The target is immunity protein Imm1 from Micromonosporaceae, possibly a single domain of it. Its binding site spans several strands, a helix and nearby loops, mixing leucines and exposed backbone with charged side chains.

Target sequence: MRHLTRQFAVNALRRGIGIEQFLGGAEIDGEPAIRWVEISPADGRYRISLHTVQDPDDDRFGDLPNLVSIDPVDEAYIGEGRQLGISEDEAGAISLAEGLTGAHRDRWVNHAMAGEEYIDFVRSRRDSAPKPG

Starting binder, a 124-residue nanobody: QWQLVESGGGLVQAGGSLRLSCTASGRTSSLYAMGWYRQTAGNEREWVAYIKSDGSPGYADSVKGRFTISRDNAKNTVYLQMNSLKPEDTAVYYCAAYYLVKLGGNYFPTDPSWGQGTPVTVSS

Predicted structure:
């Protein structure tokens, strides 16, 4: 199972391992985008970053940190995202991220795993698209 | 222009209470959430509490049960009631505001905007 229980999410952060969540599609000035949020442990603190990146519409692109930022106020900070806050504790960081981004309590994944959610998203879109012919 | 005006800090003995307030003025139509951070020397500002425009609050674990955030929607003012204060609550407390910006067909939260800070000292 890809999604962490609340306790496993807290434990990952406590061990210095980030957690993240794919947040779905978006659109910036007519360009397709996707969003994802990460909580990054460093120096006993937990930083919440919101990423808005180009949507390649390609199920071979599971490496979300390598996608180009399309956030007009964050374009110069590729890879860092929009900095939403810092929490001193693990559960607090999760609560802050959920409150500010709408991240769902049941969909947190380990570091580097949000790309699998994106792949599912791309494949689901293709299954729902009108078929030619 | 955006402005955040804070008040309520001071010196209090352990076990005591303080009430902080923060008023947002200027462009408030896009105000999404307000809250409080605190900062000790040598550290970054750390989240304490937020309250969203719909009244939904969130708290850091270290303050749950002792601090209560509330808002007055008509005044764009938030309050932080701090009870059972401990020496480790000593910090400069900063009001924070999160705004939404519209990009294409979607709304996005901004990075926090900050007040001037109000010092709180809790003596043992």
């Amino acid at each position: 199972m890809r999604h962490l229980t609340r306790q496993f999410a807290v434990n990952a952060l406590r061990r210095g391992i980030g957690i993240e969540q794919f947040l779905g599609g978006a659109e910036i000035d007519g360009e397709p985008a996707i969003r994802w949020v990460e909580i990054s442990p460093a120096d006993g603190r937990y930083r919440i970053s919101l990423h808005t990146v180009q949507d390649p519409d390609d199920d071979r692109f599971g490496d979300l940190p390598n996608l180009v930022s399309i956030d007009p106020v964050d374009e110069a900070y590729i890879g860092e995202g929009r900095q939403l806050g810092i929490s001193e504790d693990e559960a607090g960081a999760i609560s802050l991220a959920e409150g500010l981004t709408g991240a769902h309590r049941d969909r947190w994944v380990n570091h580097a795993m949000a790309g699998e959610e994106y792949i599912d998203f791309v494949r689901s879109r293709r299954d729902s698209a009108p078929k030619p012919g | 222009q955006w402005q955040l005006v804070e008040s309520g800090g001071g010196l209090v003995q352990a076990g005591g209470s303080l009430r902080l307030s923060c008023t947002a003025s200027g462009r408030t139509s896009s105000l999404y959430a307000m809250g409080w951070y605190r900062q000790t020397a040598g550290n970054e500002r750390e989240w304490v509490a937020y309250i969203k425009s719909d009244g939904s609050p969130g708290y850091a674990d270290s303050v749950k049960g002792r601090f209560t955030i509330s808002r007055d929607n008509a005044k764009n003012t938030v309050y932080l009631q701090m009870n059972s204060l401990k020496p480790e609550d000593t910090a400069v407390y900063y009001c924070a505001a999160y705004y939404l910006v519209k990009l294409g067909g979607n709304y996005f939260p901004t990075d926090p905007s900050w007040g001037q800070g109000t010092p709180v000292t809790v003596s043992s």

All structures and binding outcomes here come from computation, not experiment. Numbering runs sequentially along each chain rather than following an antibody scheme. Each round mutates the reference, the best binder so far.

## Round 1

Q: L103, in the binder's CDR3 loop, rests against target I28 and P72. What does L103I do?

A: It is predicted to be beneficial and becomes the reference. I103 keeps target P72 and trades I28 for V73. Binder F108 shifts from target T52 to P72, binder D111 gains a hydrogen bond to target Y77, and binder P112 leaves target L84. Branching nearer the backbone may seat CDR3 better.

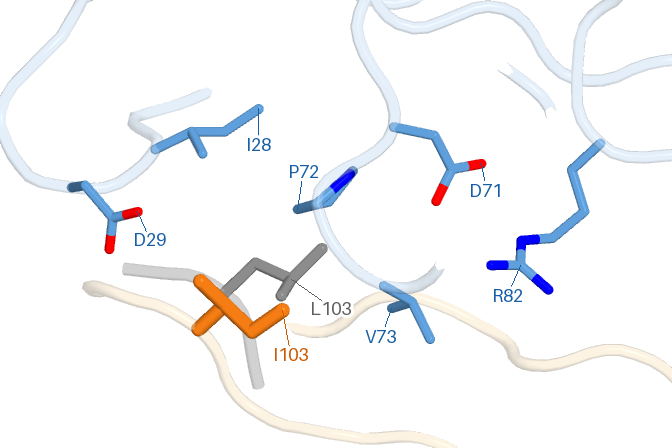
L103I near target I28, P72 and V73, with the old side chain gray, the new one orange and target residues blue. Dashes in these pictures mark polar contacts in a single prediction; some don't hold up in repeat predictions, and the text doesn't count them.

## Round 2

Q: Y107 in CDR3 only grazes target R35. How does Y107D fare?

A: The mutation is predicted to be neutral and is not kept. D107 hydrogen-bonds to target R35 through its backbone but forms no salt bridge, so the new charge probably contributes little.

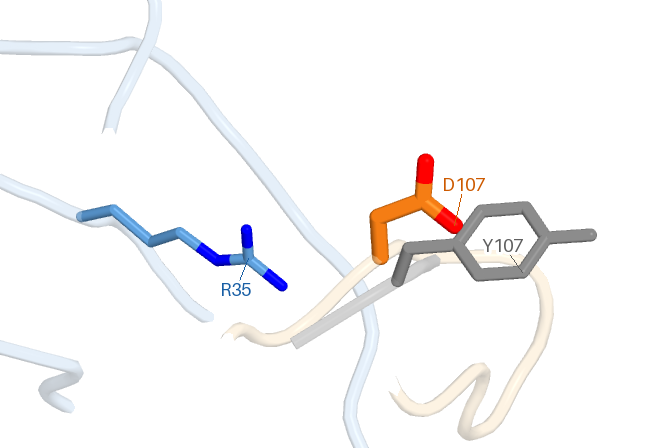
Y107D beside target R35.

## Round 3

Q: Y32 in CDR1 lies against target L100 and hydrogen-bonds to the backbone of target G99 and L100. What follows from Y32S?

A: It is expected to reduce affinity, so Y32 stays. S32 has no lasting target contact, and target V73 passes from binder I103 to T110. Serine keeps a hydroxyl but is probably too short to reach the helix.

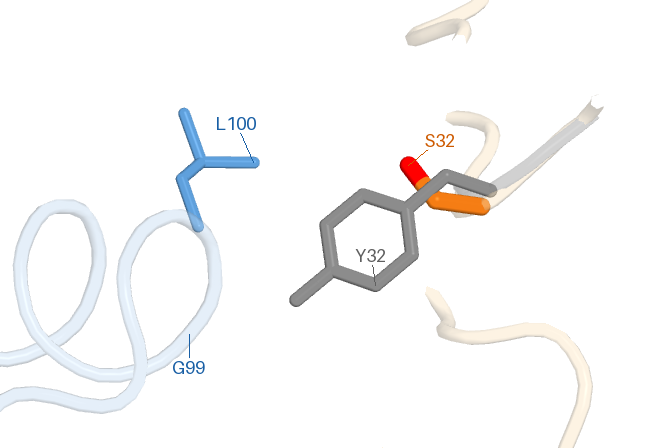
Y32S with target G99 and L100.

## Round 4

Q: Binder Y32 contacts target G99 and L100, while N106 in CDR3 touches target A26 and hydrogen-bonds to the E27 backbone. What about Y32R with N106D?

A: The pair is predicted to be deleterious and is dropped. D106 preserves the asparagine's contacts, but R32 keeps only the bond to target G99. Binder D111 also sits near the like-charged target D74. Lost aromatic packing is a plausible cause, though neither mutation is tested alone.

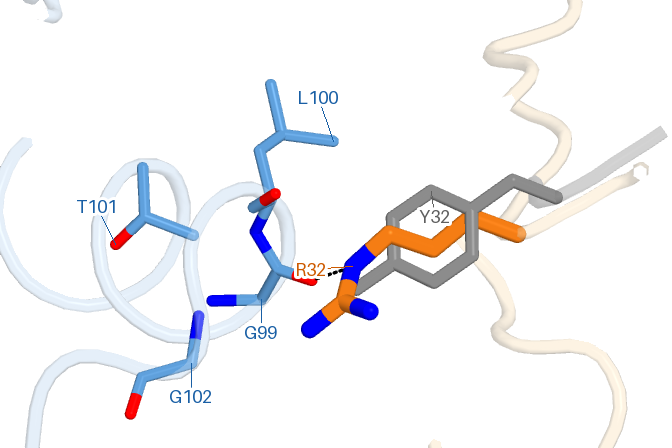
Y32R near target G99, L100 and T101.

## Round 5

Q: In CDR3, F108 contacts target I28, R35 and P72, while P109 touches target L50 and makes a backbone hydrogen bond to target R82. What do F108V and P109D do together?

A: They are expected to reduce affinity sharply, and the reference stands. No reliable binding arrangement emerges. A smaller side chain at 108 or a charge beside the target's leucines could be responsible.

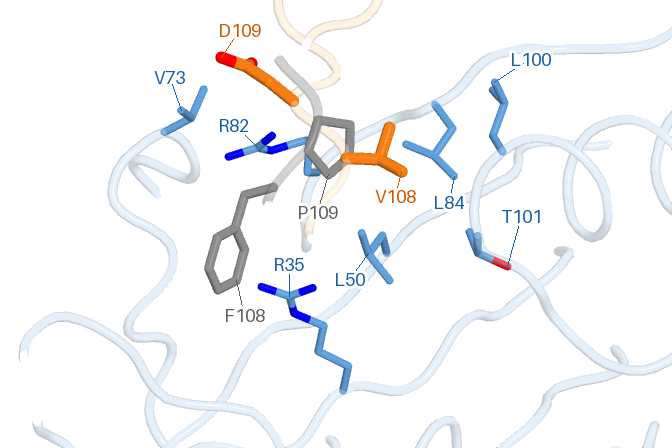
F108V and P109D among target R35, L50, R82 and L84.

## Round 6

Q: Binder Y32 covers target L100 and bonds to the helix backbone. How does Y32D compare?

A: It is predicted to be deleterious and is set aside. D32 makes no persistent contact, and binder I103 moves from target V73 to I28. Like serine, aspartate probably lacks the reach and packing surface of tyrosine.

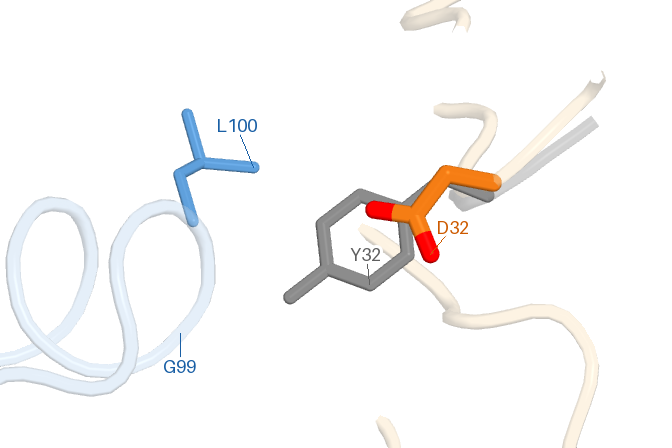
Y32D with target G99 and L100.

## Round 7

Q: Binder N106 meets target A26 and E27, and binder P109 meets target L50 and R82. What happens with N106W plus P109W?

A: The combination is predicted to be strongly deleterious and is discarded. The binder cannot be placed with confidence, so contacts offer no explanation. Two bulky rings may crowd the loop, or removing proline may change its shape.

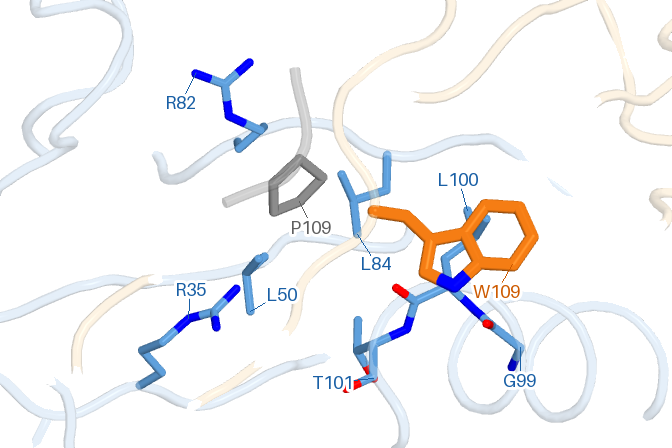
P109W laid onto the earlier design's pose, near target L50, R82, L84 and L100.

## Round 8

Q: Binder Y32 and K52, the latter in CDR2, both hydrogen-bond to the backbone of target G99, and the tyrosine also contacts target L100. What is the effect of Y32W with K52N?

A: Together they are expected to reduce affinity greatly, and neither is kept. The modelled complex is uncertain. Tryptophan lacks the hydroxyl and asparagine is shorter than lysine, so either could undo bonds to the helix.

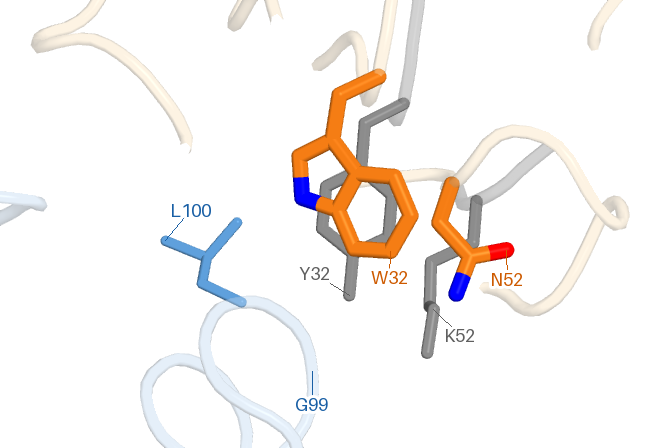
Y32W and K52N beside target G99 and L100.

## Round 9

Q: Y98 in CDR3 hydrogen-bonds to the backbone of target L84 and leans on target L100. What does Y98R do?

A: This mutation is predicted to be strongly deleterious, so Y98 remains. No dependable placement is found. Tyrosine seems to bridge strand and helix, a job that a flexible, charged arginine may do poorly between leucines.

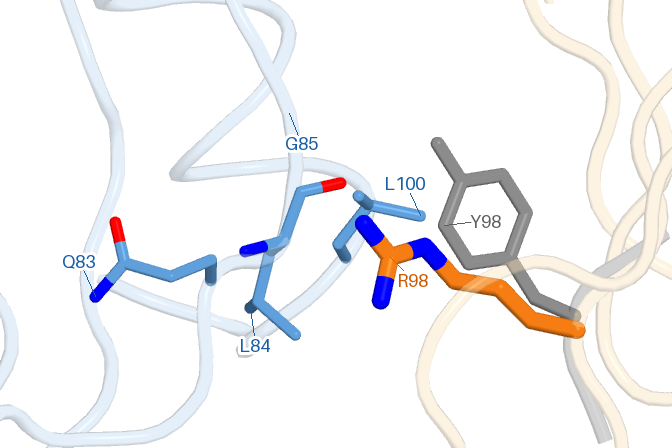
Y98R laid onto the earlier design's pose, near target L84, G85 and L100.

## Round 10

Q: Y50 in CDR2 sits against target L96 and G99, while binder Y98 links target L84 and L100. How do Y50K and Y98W fare?

A: They are expected to reduce affinity substantially and are dropped. The binder docks differently, with K50 against target A76 and Y77 and W98 lacking a stable partner. The original orientation probably depends on one or both tyrosines.

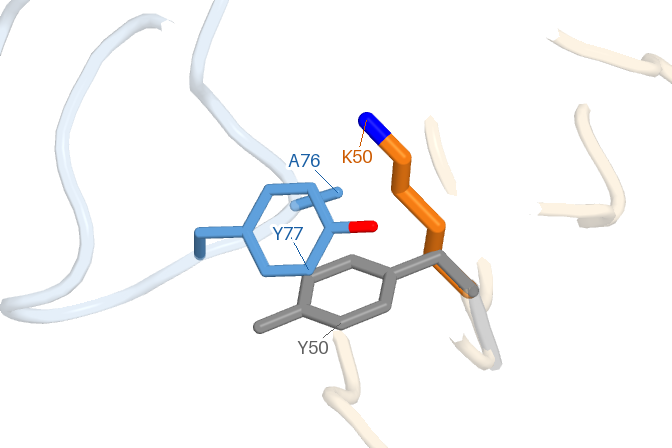
Y50K near target A76 and Y77, with the old binder laid onto the new pose.

## Round 11

Q: P57 in CDR2 has no regular target contact, and binder F108 lies against target I28, R35 and P72. What comes of P57T with F108D?

A: The pair is expected to enhance affinity greatly and becomes the reference. T57 still has no steady partner, while D108 forms a salt bridge with target R35 and touches target L50. Binder G104 gains a backbone-to-backbone hydrogen bond with target E27, binder P109 reaches target L100, and binder I103 exchanges target V73 for I28. Binder Y32 and N106 lose their bonds to target G99 and E27, respectively. Charge pairing and a resettled CDR3 are the likely reasons, although a contribution from T57 cannot be excluded.

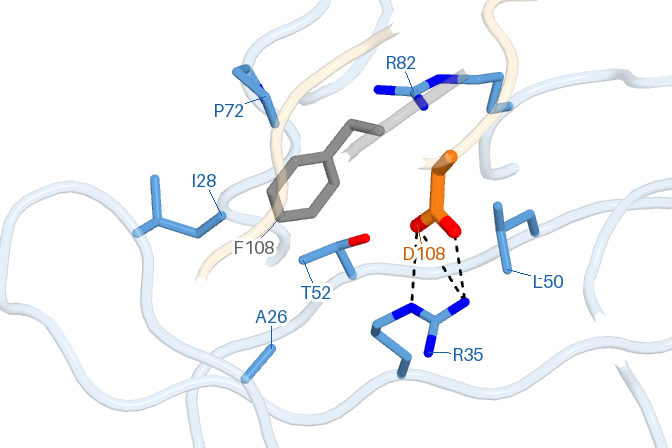
F108D among target I28, R35, L50 and P72.

## Round 12

Q: T110 in CDR3 brushes target R82 and L84. What does T110Y do?

A: It is predicted to be strongly deleterious and is not adopted. Y110 reaches target V73, and binder Y32 and N106 regain contacts. However, binder G104 loses its bond to target E27, and binder D108 and P109 leave target L50 and L100, respectively. Accommodating the ring appears to displace the loop.

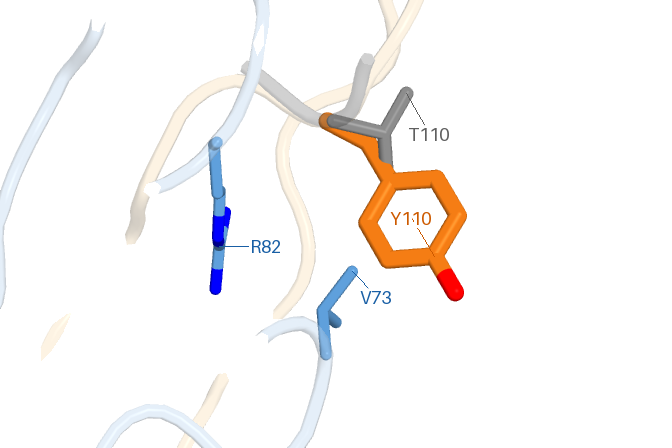
T110Y beside target V73 and R82.

## Round 13

Q: Binder Y32 and P109 both touch target L100, and the proline also contacts target R82 and L84. What about Y32S with P109F?

A: These mutations are expected to reduce affinity markedly, leaving the reference unchanged. No trustworthy complex results. Y32S is already unfavorable alone in round 3, and phenylalanine may add to the cost by distorting CDR3.

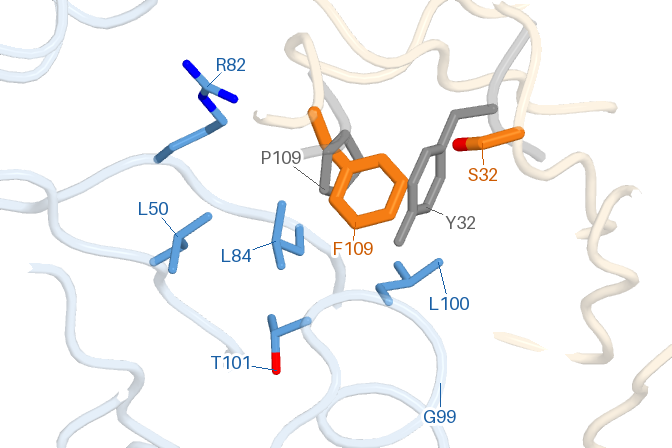
P109F and Y32S with target R82, L84, G99 and L100.

## Round 14

Q: Binder I103 contacts target I28, R35 and P72, while binder D108 pairs with target R35 and touches L50. What follows from I103L plus D108W?

A: The pair is predicted to be strongly deleterious and is rejected. L103 retains only target P72. W108 spreads over target A26, I28, R35 and T52, but the salt bridge is gone and binder P109 leaves target L100. Broader packing apparently cannot offset these losses, though the two mutations' shares are unknown.

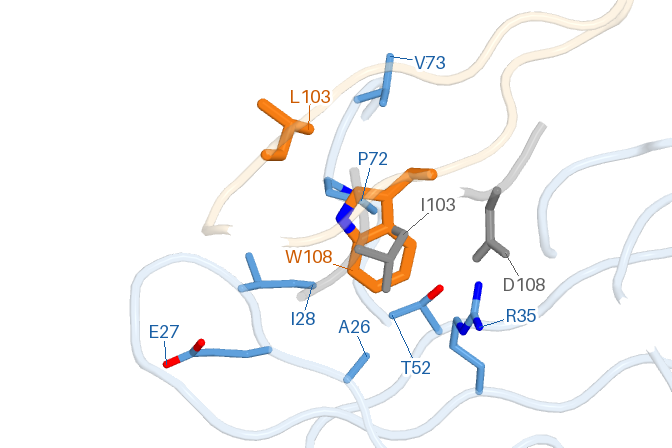
D108W and I103L near target A26, I28, R35, T52 and P72.

## Round 15

Q: Binder G104 bonds backbone to backbone with target E27, and binder D108 forms a salt bridge with target R35. How do G104N and D108F fare?

A: They are expected to reduce affinity steeply and are not carried forward. N104 only skims target E27 through G30, and F108 returns to target I28, R35 and P72. Binder D111 gains a salt bridge with target R82 as binder P109 loses its bond there. Losing the glycine's backbone pairing, the aspartate's charge or both probably outweighs that gain.

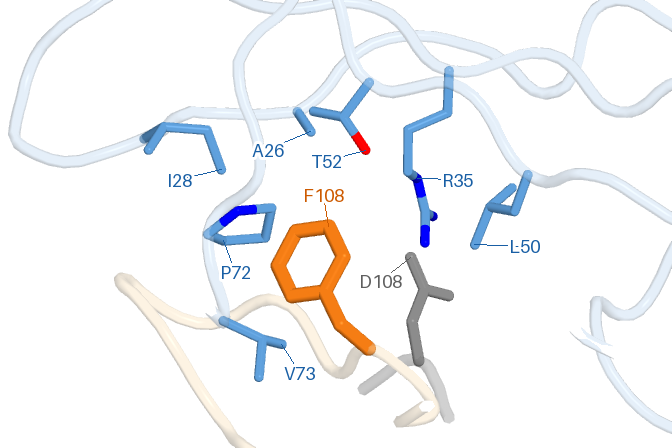
D108F among target I28, R35 and P72.

## Round 16

Q: Binder P109 nestles against target L84 and L100, with its backbone bonded to target R82. What does P109Q do?

A: It is predicted to be strongly deleterious, so proline stays. With no reliable complex to inspect, the reason is uncertain, but polar, flexible glutamine may sacrifice both nonpolar packing and loop rigidity.

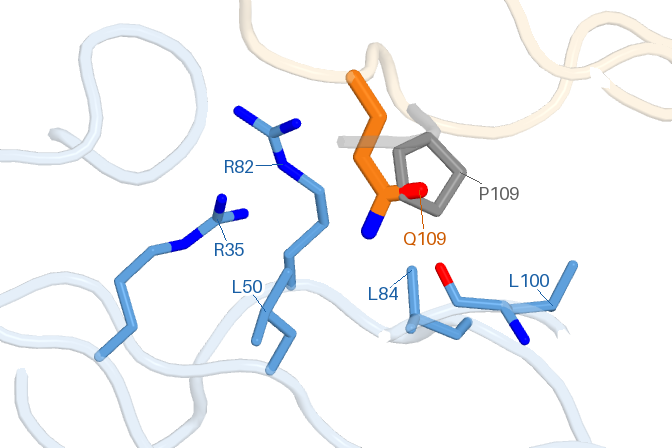
P109Q with target R82, L84 and L100.

## What the predictions favor

The best design comes from round 11. It carries L103I, P57T and F108D, which together are expected to enhance affinity greatly over the start, and its interface is modelled with confidence.

Final sequence: QWQLVESGGGLVQAGGSLRLSCTASGRTSSLYAMGWYRQTAGNEREWVAYIKSDGSTGYADSVKGRFTISRDNAKNTVYLQMNSLKPEDTAVYYCAAYYLVKIGGNYDPTDPSWGQGTPVTVSS

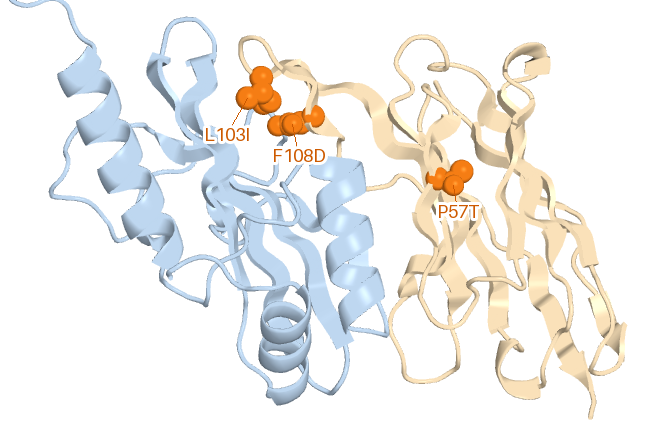
The whole final complex, with the target pale blue, the binder pale orange and side chains that differ from the start as orange spheres.

Against the target's helix and the L84 strand, the predictions favor tyrosines at binder positions 32, 50 and 98. Their rings cover target L96 and L100, while binder Y32, K52 and Y98 hydrogen-bond to target backbone. In CDR3, they favor isoleucine at 103, glycine at 104 beside target E27, aspartate at 108 facing target R35, and proline at 109 against the target's leucines. The evidence for positions 50, 52, 104 and 108 comes only from paired mutations.

The framework also carries the modelled interface, though no round tests it. Binder Y37 and W47 bond to the target strand at L84 and I86, and binder R38, E44 and E46 form salt bridges with target E88, R47 and R45, respectively.

The predictions argue against replacing binder Y32, Y98 or P109, or placing a bulky ring at 110. Overall, they favor aromatic side chains over the target's leucines and compact residues from 108 to 110, with a negative charge placed where it can pair with target R35.